Scientist: The target is cold shock protein CspC from Gammaproteobacteria: MEERYFGIIKTFDVFKGFGFIQRQKGKDVFFFYQEIEADDKILAEGDKVSFTVEIKPKGLRAFKIRKES

The starting antibody Fv, numbered sequentially along its heavy (H:) and light (L:) chains, is: VH: QITLKESGPTLVKPTQTLTLTCTFSGFSLSTISVLLSWIRQPPGKALEWLASILWDIIETYNPSLKSRLTVTKDTSKNQVVLTMTNMDPVDTATYYCARDGRRRKVYWGQGTLVTVSS VL: DIQMTQSPSSLSTSVGDRVTITCRASQDSISPVAWYQQKPGKAPKLLIYDTDDLESGVASRFSGSGSGTDFTFTISSLQPEDVATYFCQQLYRLLLTFGQGTKLEIK

In silico complex, binder last:
């Protein structure tokens, strides 16, 4: 699935290694830090991102996360 | 292609300090936010996590060993270094470095056997 | 602080049999698990990551499942080359935790 979506970082806890992306419509999307493609940047609340989504056993998960300017 | 290779002495005497180096290829530590870990396995026994470092700002250590362990990064050489003080024969093990990656994968080095004896 | 408890600790069975190994986490960390095969003198080989995703080049007879605190690894039809020790691994709060391993033999 190559469809990309856009959202805003709602939370990112570096010590826990995960966060949530807020979409304009729909539920928040969970991500692990390993899926951030801009590896030299720590994401902060309010950052604009693009990402892909997959359905995993515990719900939607974001992949291929890129910070957008 | 991501690869990791452990290097250092294979024989250490009791009380000496062990220094092991993990050298990476296929990515740059100066541009990658990844978890780098050291793990050991005594012969015939379970794996034991020693330490991890995320970026240059978060280091975590096995609480039972933390007074003996230091992990540092050398981004110019694409290396992570483990230092373990006051070695003892019970510390004889294969030492691995590991790196996490996308989709929660962990990439392992081939390991290096360190024997601690007189 | 999470402990992973594997069951059984050893298993002896026949070629062609279905093998099931379980890991139980001491608490639900929301983290998935990975499963590894390790042969004597070799580094662990990744078989399953993210609980149920098969690693590239790994035979389809291997599978994983589970969520919460209970995770299962299955070999659908045991082959002679599958003699090894198997263990689970979880990454939680930047710590790697490992099951104690299951030694699999063919009788």
């Amino acid at each position: 699935m190559e469809e990309r979506y856009f959202g805003i970082i709602k939370t990112f806890d570096v010590f826990k290694g995960f966060g949530f992306i807020q979409r304009q419509k729909g539920k928040d999307v969970f991500f692990f830090y390993q899926e951030i493609e801009a590896d030299d940047k720590i994401l902060a609340e309010g950052d604009k991102v693009s990402f892909t989504v997959e359905i995993k056993p515990k719900g939607l998960r974001a992949f291929k996360i890129r910070k957008e300017s | 292609q991501i690869t990791l290779k452990e290097s250092g002495p294979t024989l250490v005497k009791p009380t000496q300090t062990l220094t092991l180096t993990c050298t990476f290829s296929g990515f740059s530590l100066s541009t990658i936010s990844v978890l780098l870990s050291w793990i050991r396995q005594p012969p015939g026994k379970a794996l034991e996590w020693l330490a991890s470092i995320l970026w240059d700002i978060i280091e975590t250590y096995n609480p039972s060993l933390k007074s003996r362990l230091t992990v540092t990064k050398d981004t110019s050489k694409n290396q992570v270094v483990l230092t373990m003080t006051n070695m003892d024969p019970v510390d004889t093990a294969t030492y691995y470095c590991a790196r996490d990656g996308r989709r929660r994968k962990v990439y392992w080095g081939q390991g290096t056997l360190v024997t601690v004896s007189s | 602080d999470i402990q992973m408890t594997q069951s059984p600790s050893s298993l002896s069975t026949s070629v062609g049999d279905r093998v099931t190994i379980t890991c139980r986490a001491s608490q639900d960390s929301i983290s998935p698990v990975a499963w590894y095969q390790q042969k004597p003198g070799k580094a662990p080989k990744l078989l399953i990551y993210d609980t149920d995703d098969l690693e590239s080049g790994v035979a389809s007879r291997f599978s994983g499942s589970g969520s919460g605190t209970d995770f299962t690894f299955t070999i659908s039809s045991l082959q002679p080359e599958d003699v090894a020790t198997y263990f689970c691994q979880q990454l939680y709060r930047l710590l790697l935790t490992f099951g104690q391993g299951t030694k699999l033999e063919i009788k």

Colleague: Every structure and effect on binding here is computed, not measured.

Scientist: Would H:Arg102 to Lys with L:Ile30 to Arg bind more weakly than the starting design, or more strongly?

Colleague: Far more weakly, the prediction says. H:Arg102 lies against target Glu35 and forms a salt bridge with Glu37, while L:Ile30 rests on target Phe18 and Phe30. A charge may suit those rings poorly, but the candidate has no reliable pose, and either replacement could be responsible.

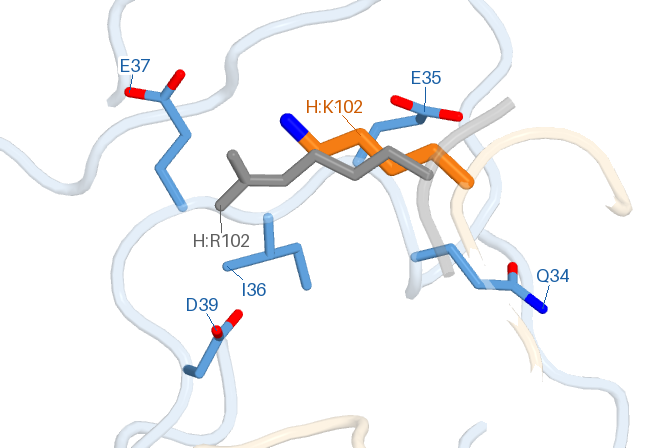
H:Arg102 to Lys on the earlier pose, with the old side chain gray, the new orange, and target Gln34, Glu35, Ile36, Glu37 and Asp39 blue. Here and below, any dashes link polar atoms that lie close in one sampled model; the discussion ignores those that don't recur across predictions.

Scientist: Would you expect H:Thr31 to Arg with H:Asp100 to Phe to help?

Colleague: No, I expect it to hinder binding severely. H:Thr31 only grazes target Asp39, but H:Asp100 hydrogen-bonds to target Tyr33 and Gln34. A phenyl ring cannot replace a carboxylate's hydrogen bonds, which may be why no convincing complex emerges.

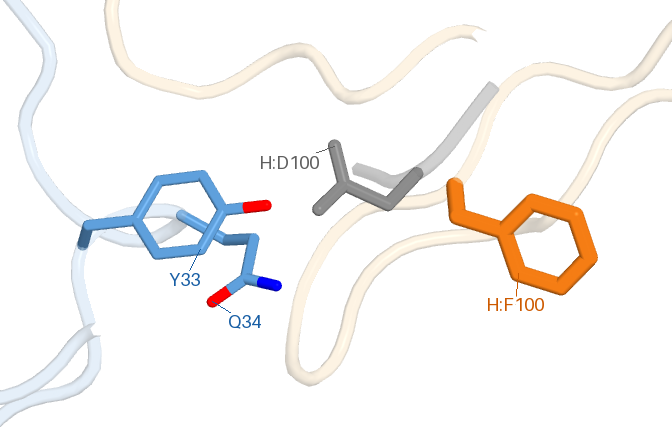
H:Asp100 to Phe on the earlier pose, beside target Tyr33 and Gln34.

Scientist: Does H:Ser33 to Thr with H:Gly101 to Ala bind more tightly?

Colleague: No, predicted binding is much looser, and the pose is uncertain. H:Ser33 brushes target Tyr33, Asp39 and Lys41, and H:Gly101 brushes target Gln34. Each replacement adds only a methyl group, so perhaps space is limited or the loop needs glycine's flexibility.

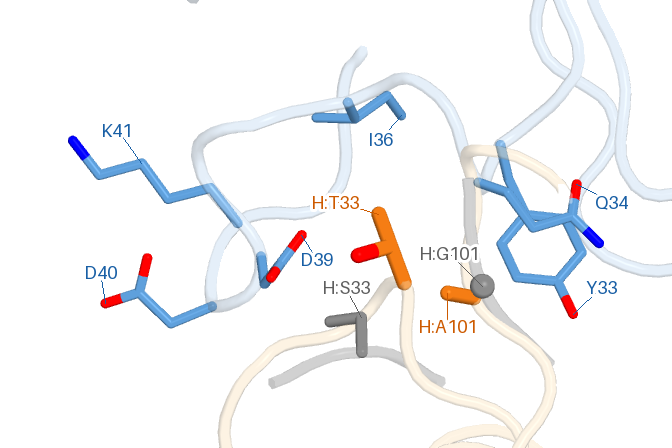
H:Ser33 to Thr and H:Gly101 to Ala on the earlier pose, near target Tyr33, Gln34, Asp39 and Lys41.

Scientist: Is H:Gly101 to His with L:Leu91 to Asn weaker or stronger?

Colleague: Much weaker as modelled, with no dependable placement. Both original residues lightly touch target Gln34, and L:Leu91 also reaches target Tyr33. Such faint contacts explain little, though losing the glycine is again a suspect.

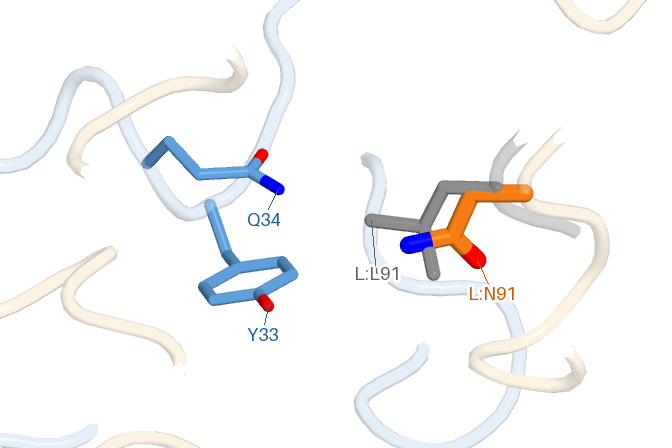
L:Leu91 to Asn on the earlier pose, beside target Tyr33 and Gln34.

Scientist: Should H:Arg104 to Gln with L:Leu94 to Ile help engagement?

Colleague: No, predicted engagement falls sharply, leaving no clear pose. H:Arg104 lies against target Phe32 and hydrogen-bonds to Gln34, contacts that the shorter, neutral glutamine may not sustain. L:Leu94 only skims target Val14, Phe15 and Tyr33, though its replacement could contribute.

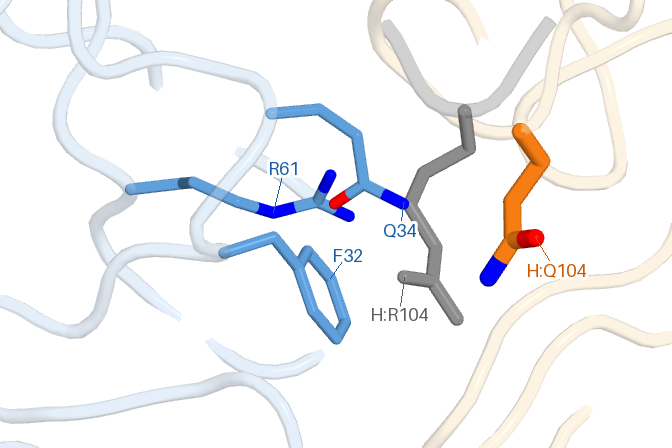
H:Arg104 to Gln on the earlier pose, near target Phe32, Gln34 and Arg61.

Scientist: Does H:Ile58 to Val with H:Val106 to Leu tighten binding?

Colleague: Yes, predicted binding is tighter, making this the best design so far. The smaller H:Val58 keeps target Phe15 but releases Val14, which H:Ile57 now touches in place of H:Trp55. H:Arg102 gains a hydrogen bond to the target's Gln34 backbone, and L:Leu94 settles against target Tyr33. Neither residue at H:106 makes lasting target contact, so the benefit may come from the interface resettling. Both replacements carry forward.

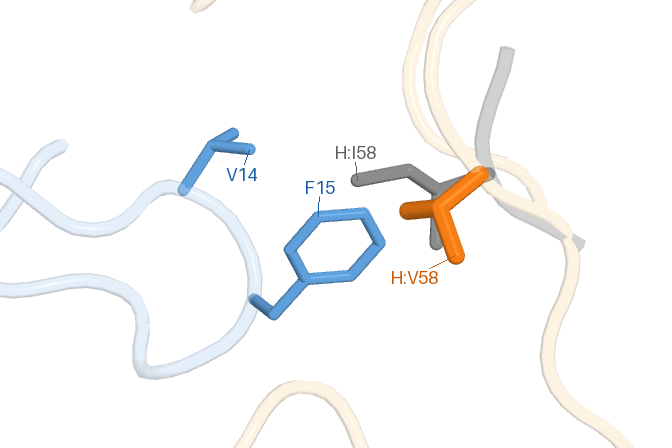
H:Ile58 to Val, beside target Val14 and Phe15.

Scientist: Would adding H:Ile32 to Leu and H:Arg103 to Lys weaken or strengthen that design?

Colleague: It is predicted to weaken greatly, without a trustworthy pose. H:Ile32 sits against target Phe12 and Ile36. H:Arg103 forms a salt bridge with target Glu54, leans on Phe63 and bonds through its backbone to Glu35. The replacements preserve hydrophobicity and charge, so shape probably matters at one or both sites.

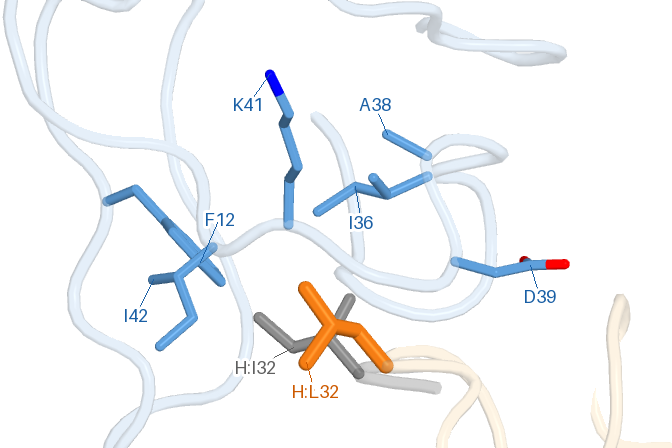
H:Ile32 to Leu on the earlier pose, near target Phe12, Ile36 and Asp39.

Scientist: Would you expect H:Glu59 to Lys with H:Arg102 to Lys to help?

Colleague: Yes, computed binding improves, and both join the best design so far. H:Lys102 gives up target Glu37 and sits near the like-charged Lys41, but hydrogen-bonds to the backbone of Ile36 as well as Gln34. H:Ser33 gains hydrogen bonds to the target backbone at Asp39 and Asp40, and H:Ile32 meets Asp39, although some packing on target Val14, Tyr33 and Gln34 goes. H:59 has no persistent contact either way, but its charge reversal could contribute.

Since lysine is tolerated at H:102 here, L:Ile30 to Arg looks the likelier problem in the first candidate.

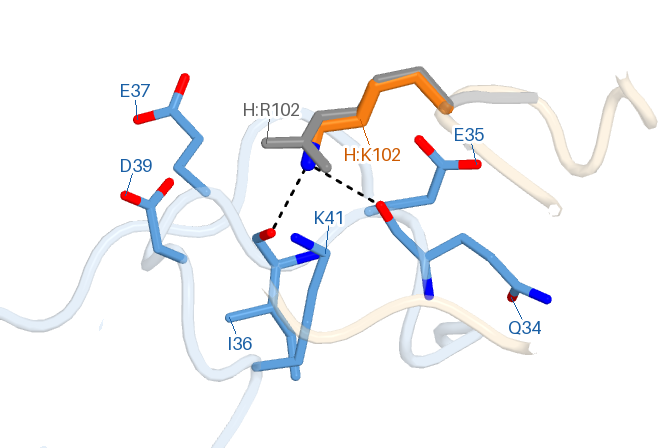
H:Arg102 to Lys, near target Gln34, Ile36, Glu37 and Lys41.

Scientist: Does H:Trp55 to Phe with H:Val58 to Met bind more tightly than that?

Colleague: No, far less tightly in the prediction. By now H:Trp55 touches target Val14, Tyr33, Lys41 and Ile42 and hydrogen-bonds to the Asp40 backbone. Phenylalanine, smaller and lacking the ring NH, keeps only Val14. H:Met58 reaches target Val14 as well as Phe15, but this and small gains elsewhere apparently cannot compensate. H:Leu35 and L:Leu94 also lose hold of target Tyr33.

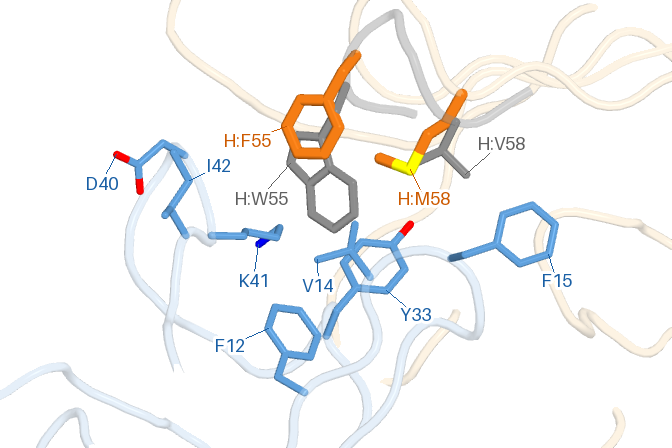
H:Trp55 to Phe and H:Val58 to Met, near target Val14, Phe15, Tyr33 and Asp40.

Scientist: Would H:Ser33 to Gly with H:Val58 to Ala be weaker or stronger?

Colleague: Far weaker as computed, and in a different pose. H:Gly33 bonds to the backbone of target Phe15 instead of Asp39 and Asp40, while H:Ala58 trades target Phe15 for Ile42. Trimming both side chains may remove support for the previous orientation.

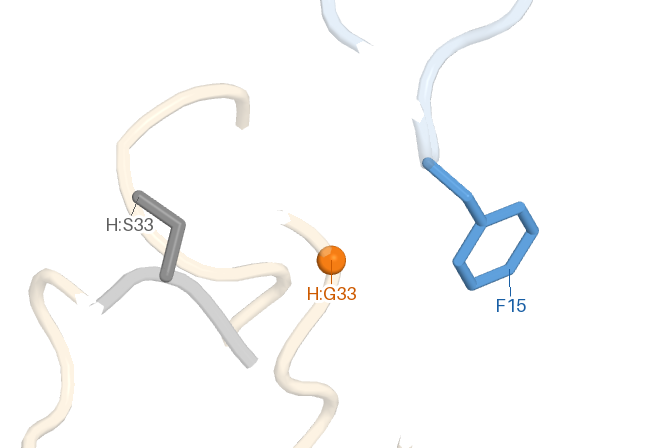
H:Ser33 to Gly beside target Phe15, with the old binder laid onto the new pose.

Scientist: Should H:Trp55 to His with L:Ile30 to Asp help?

Colleague: No, expected binding drops steeply, and no pose is convincing. Histidine probably cannot span tryptophan's broad patch. L:Ile30 currently rests on target Phe30 and Lys58; aspartate might pair with the lysine, but is a poor partner for the ring.

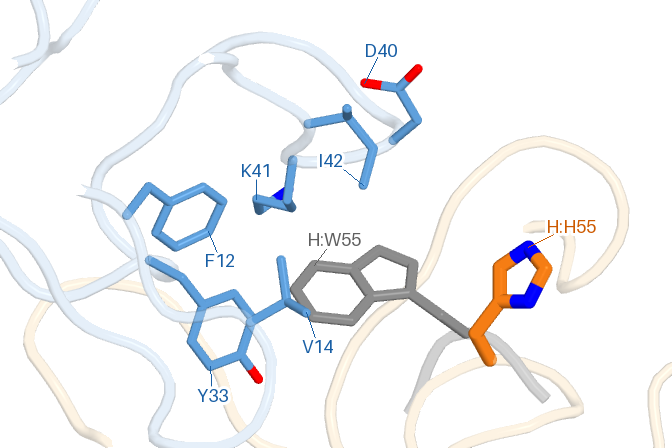
H:Trp55 to His on the earlier pose, near target Val14, Tyr33, Asp40, Lys41 and Ile42.

Scientist: Does H:Arg103 to Asn with L:Ile30 to Thr tighten binding?

Colleague: No, it is predicted to loosen greatly, with the placement unresolved. Asparagine lacks the charge for the salt bridge to target Glu54, and threonine offers target Phe30 less hydrophobic surface. Either could matter.

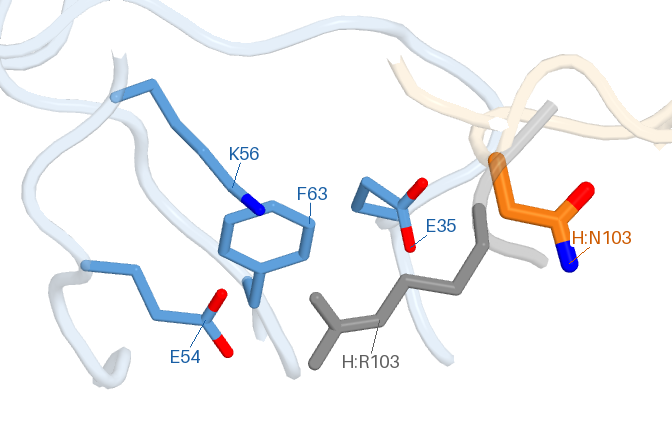
H:Arg103 to Asn on the earlier pose, near target Glu35, Glu54, Lys56 and Phe63.

Scientist: Is H:Trp55 to Phe with H:Arg103 to Tyr weaker or stronger?

Colleague: Much weaker in the model. H:Phe55 retains target Val14 and Lys41 but loses Tyr33, Ile42 and the Asp40 hydrogen bond. H:Tyr103 keeps target Phe63 and the backbone bond to Glu35, but loses the Glu54 salt bridge. Removing a positive charge near target Lys56 seems insufficient to offset these losses.

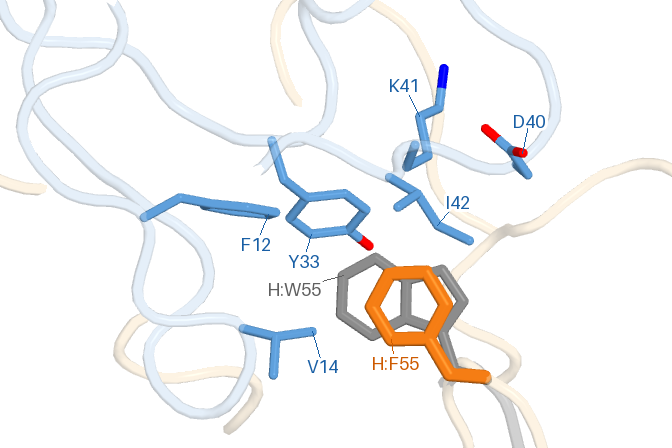
H:Trp55 to Phe, near target Val14, Tyr33, Asp40, Lys41 and Ile42.

Scientist: Would you expect H:Ser33 to Arg with H:Leu54 to Ile to help?

Colleague: No, I expect it to hinder binding, though less severely. H:Arg33 keeps the bonds to target Asp39 and Asp40 and adds contact with Lys41, while H:Ile54 still meets target Tyr33. However, H:Trp55 loses target Asp40 and Lys41, perhaps crowded by the arginine, and H:Leu35 loses its backbone bond to target Tyr33.

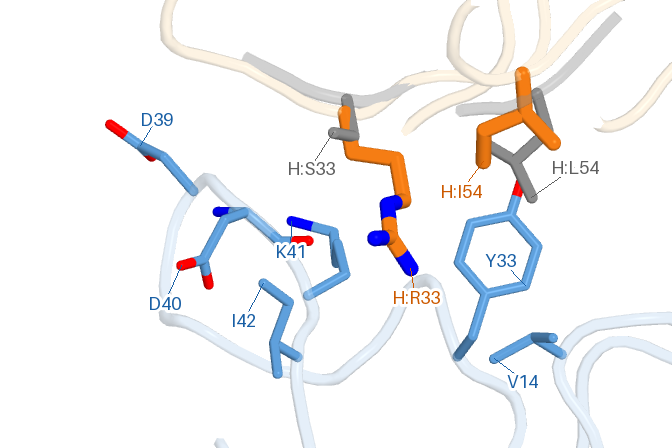
H:Ser33 to Arg and H:Leu54 to Ile, near target Tyr33, Asp39, Asp40 and Lys41.

Scientist: Does H:Leu35 to Met with L:Arg93 to Leu bind more tightly than the best design so far?

Colleague: Yes, predicted binding is tighter, and both are kept. L:Arg93 holds a positive charge against target Lys16, whereas leucine keeps the contact without the repulsion. That plausibly explains the gain, though the replacements are not separated. H:Met35 loses the backbone bond to target Tyr33, and L:Leu94 releases target Lys16 and Tyr33.

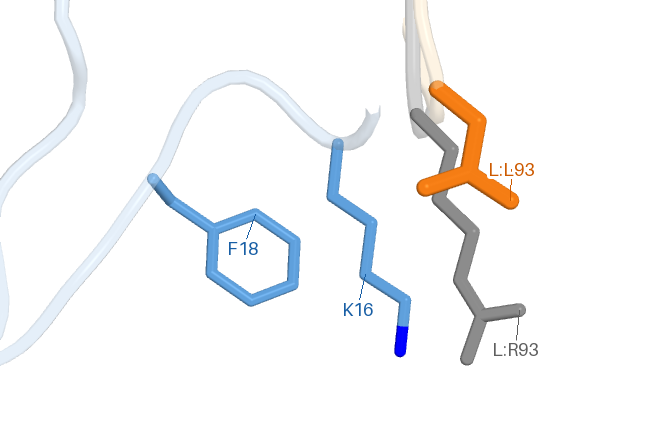
L:Arg93 to Leu, beside target Lys16 and Phe18.

Scientist: Which design is best overall?

Colleague: That one, carrying H:Met35, H:Val58, H:Lys59, H:Lys102, H:Leu106 and L:Leu93. Its interface is confidently modelled, and its predicted binding is far better than the starting design's: VH: QITLKESGPTLVKPTQTLTLTCTFSGFSLSTISVMLSWIRQPPGKALEWLASILWDIVKTYNPSLKSRLTVTKDTSKNQVVLTMTNMDPVDTATYYCARDGKRRKLYWGQGTLVTVSS VL: DIQMTQSPSSLSTSVGDRVTITCRASQDSISPVAWYQQKPGKAPKLLIYDTDDLESGVASRFSGSGSGTDFTFTISSLQPEDVATYFCQQLYLLLLTFGQGTKLEIK

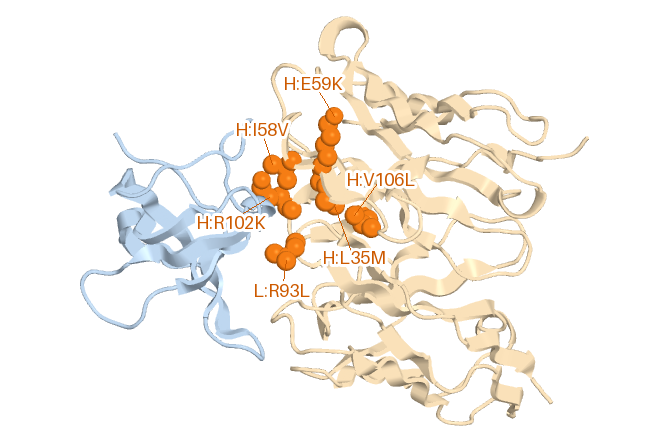
The final complex, with the target pale blue, the binder pale orange and side chains differing from the start as orange spheres.

Scientist: What does this target want from a binder?

Colleague: The predictions favor tryptophan at H:55, spanning target Phe12, Val14, Tyr33, Lys41 and Ile42, and arginine at H:103, pairing with target Glu54. Small H:Ser33 and H:Lys102 hydrogen-bond to exposed target backbone, while polar H:Asp100 and H:Arg104 hold target Phe32, Tyr33 and Gln34. Aliphatic side chains suit H:58, L:30 and L:93, against target Phe15, Phe30 and Lys16 respectively. Acidic L:Asp28, L:Asp50 and L:Asp53 complement the target's Lys56, Lys58 and Arg61.

They disfavor shrinking H:Trp55, replacing H:Arg103, enlarging H:Gly101, making L:30 polar or placing positive charge beside target Lys16. Because the replacements come in pairs, each single-position preference remains an inference.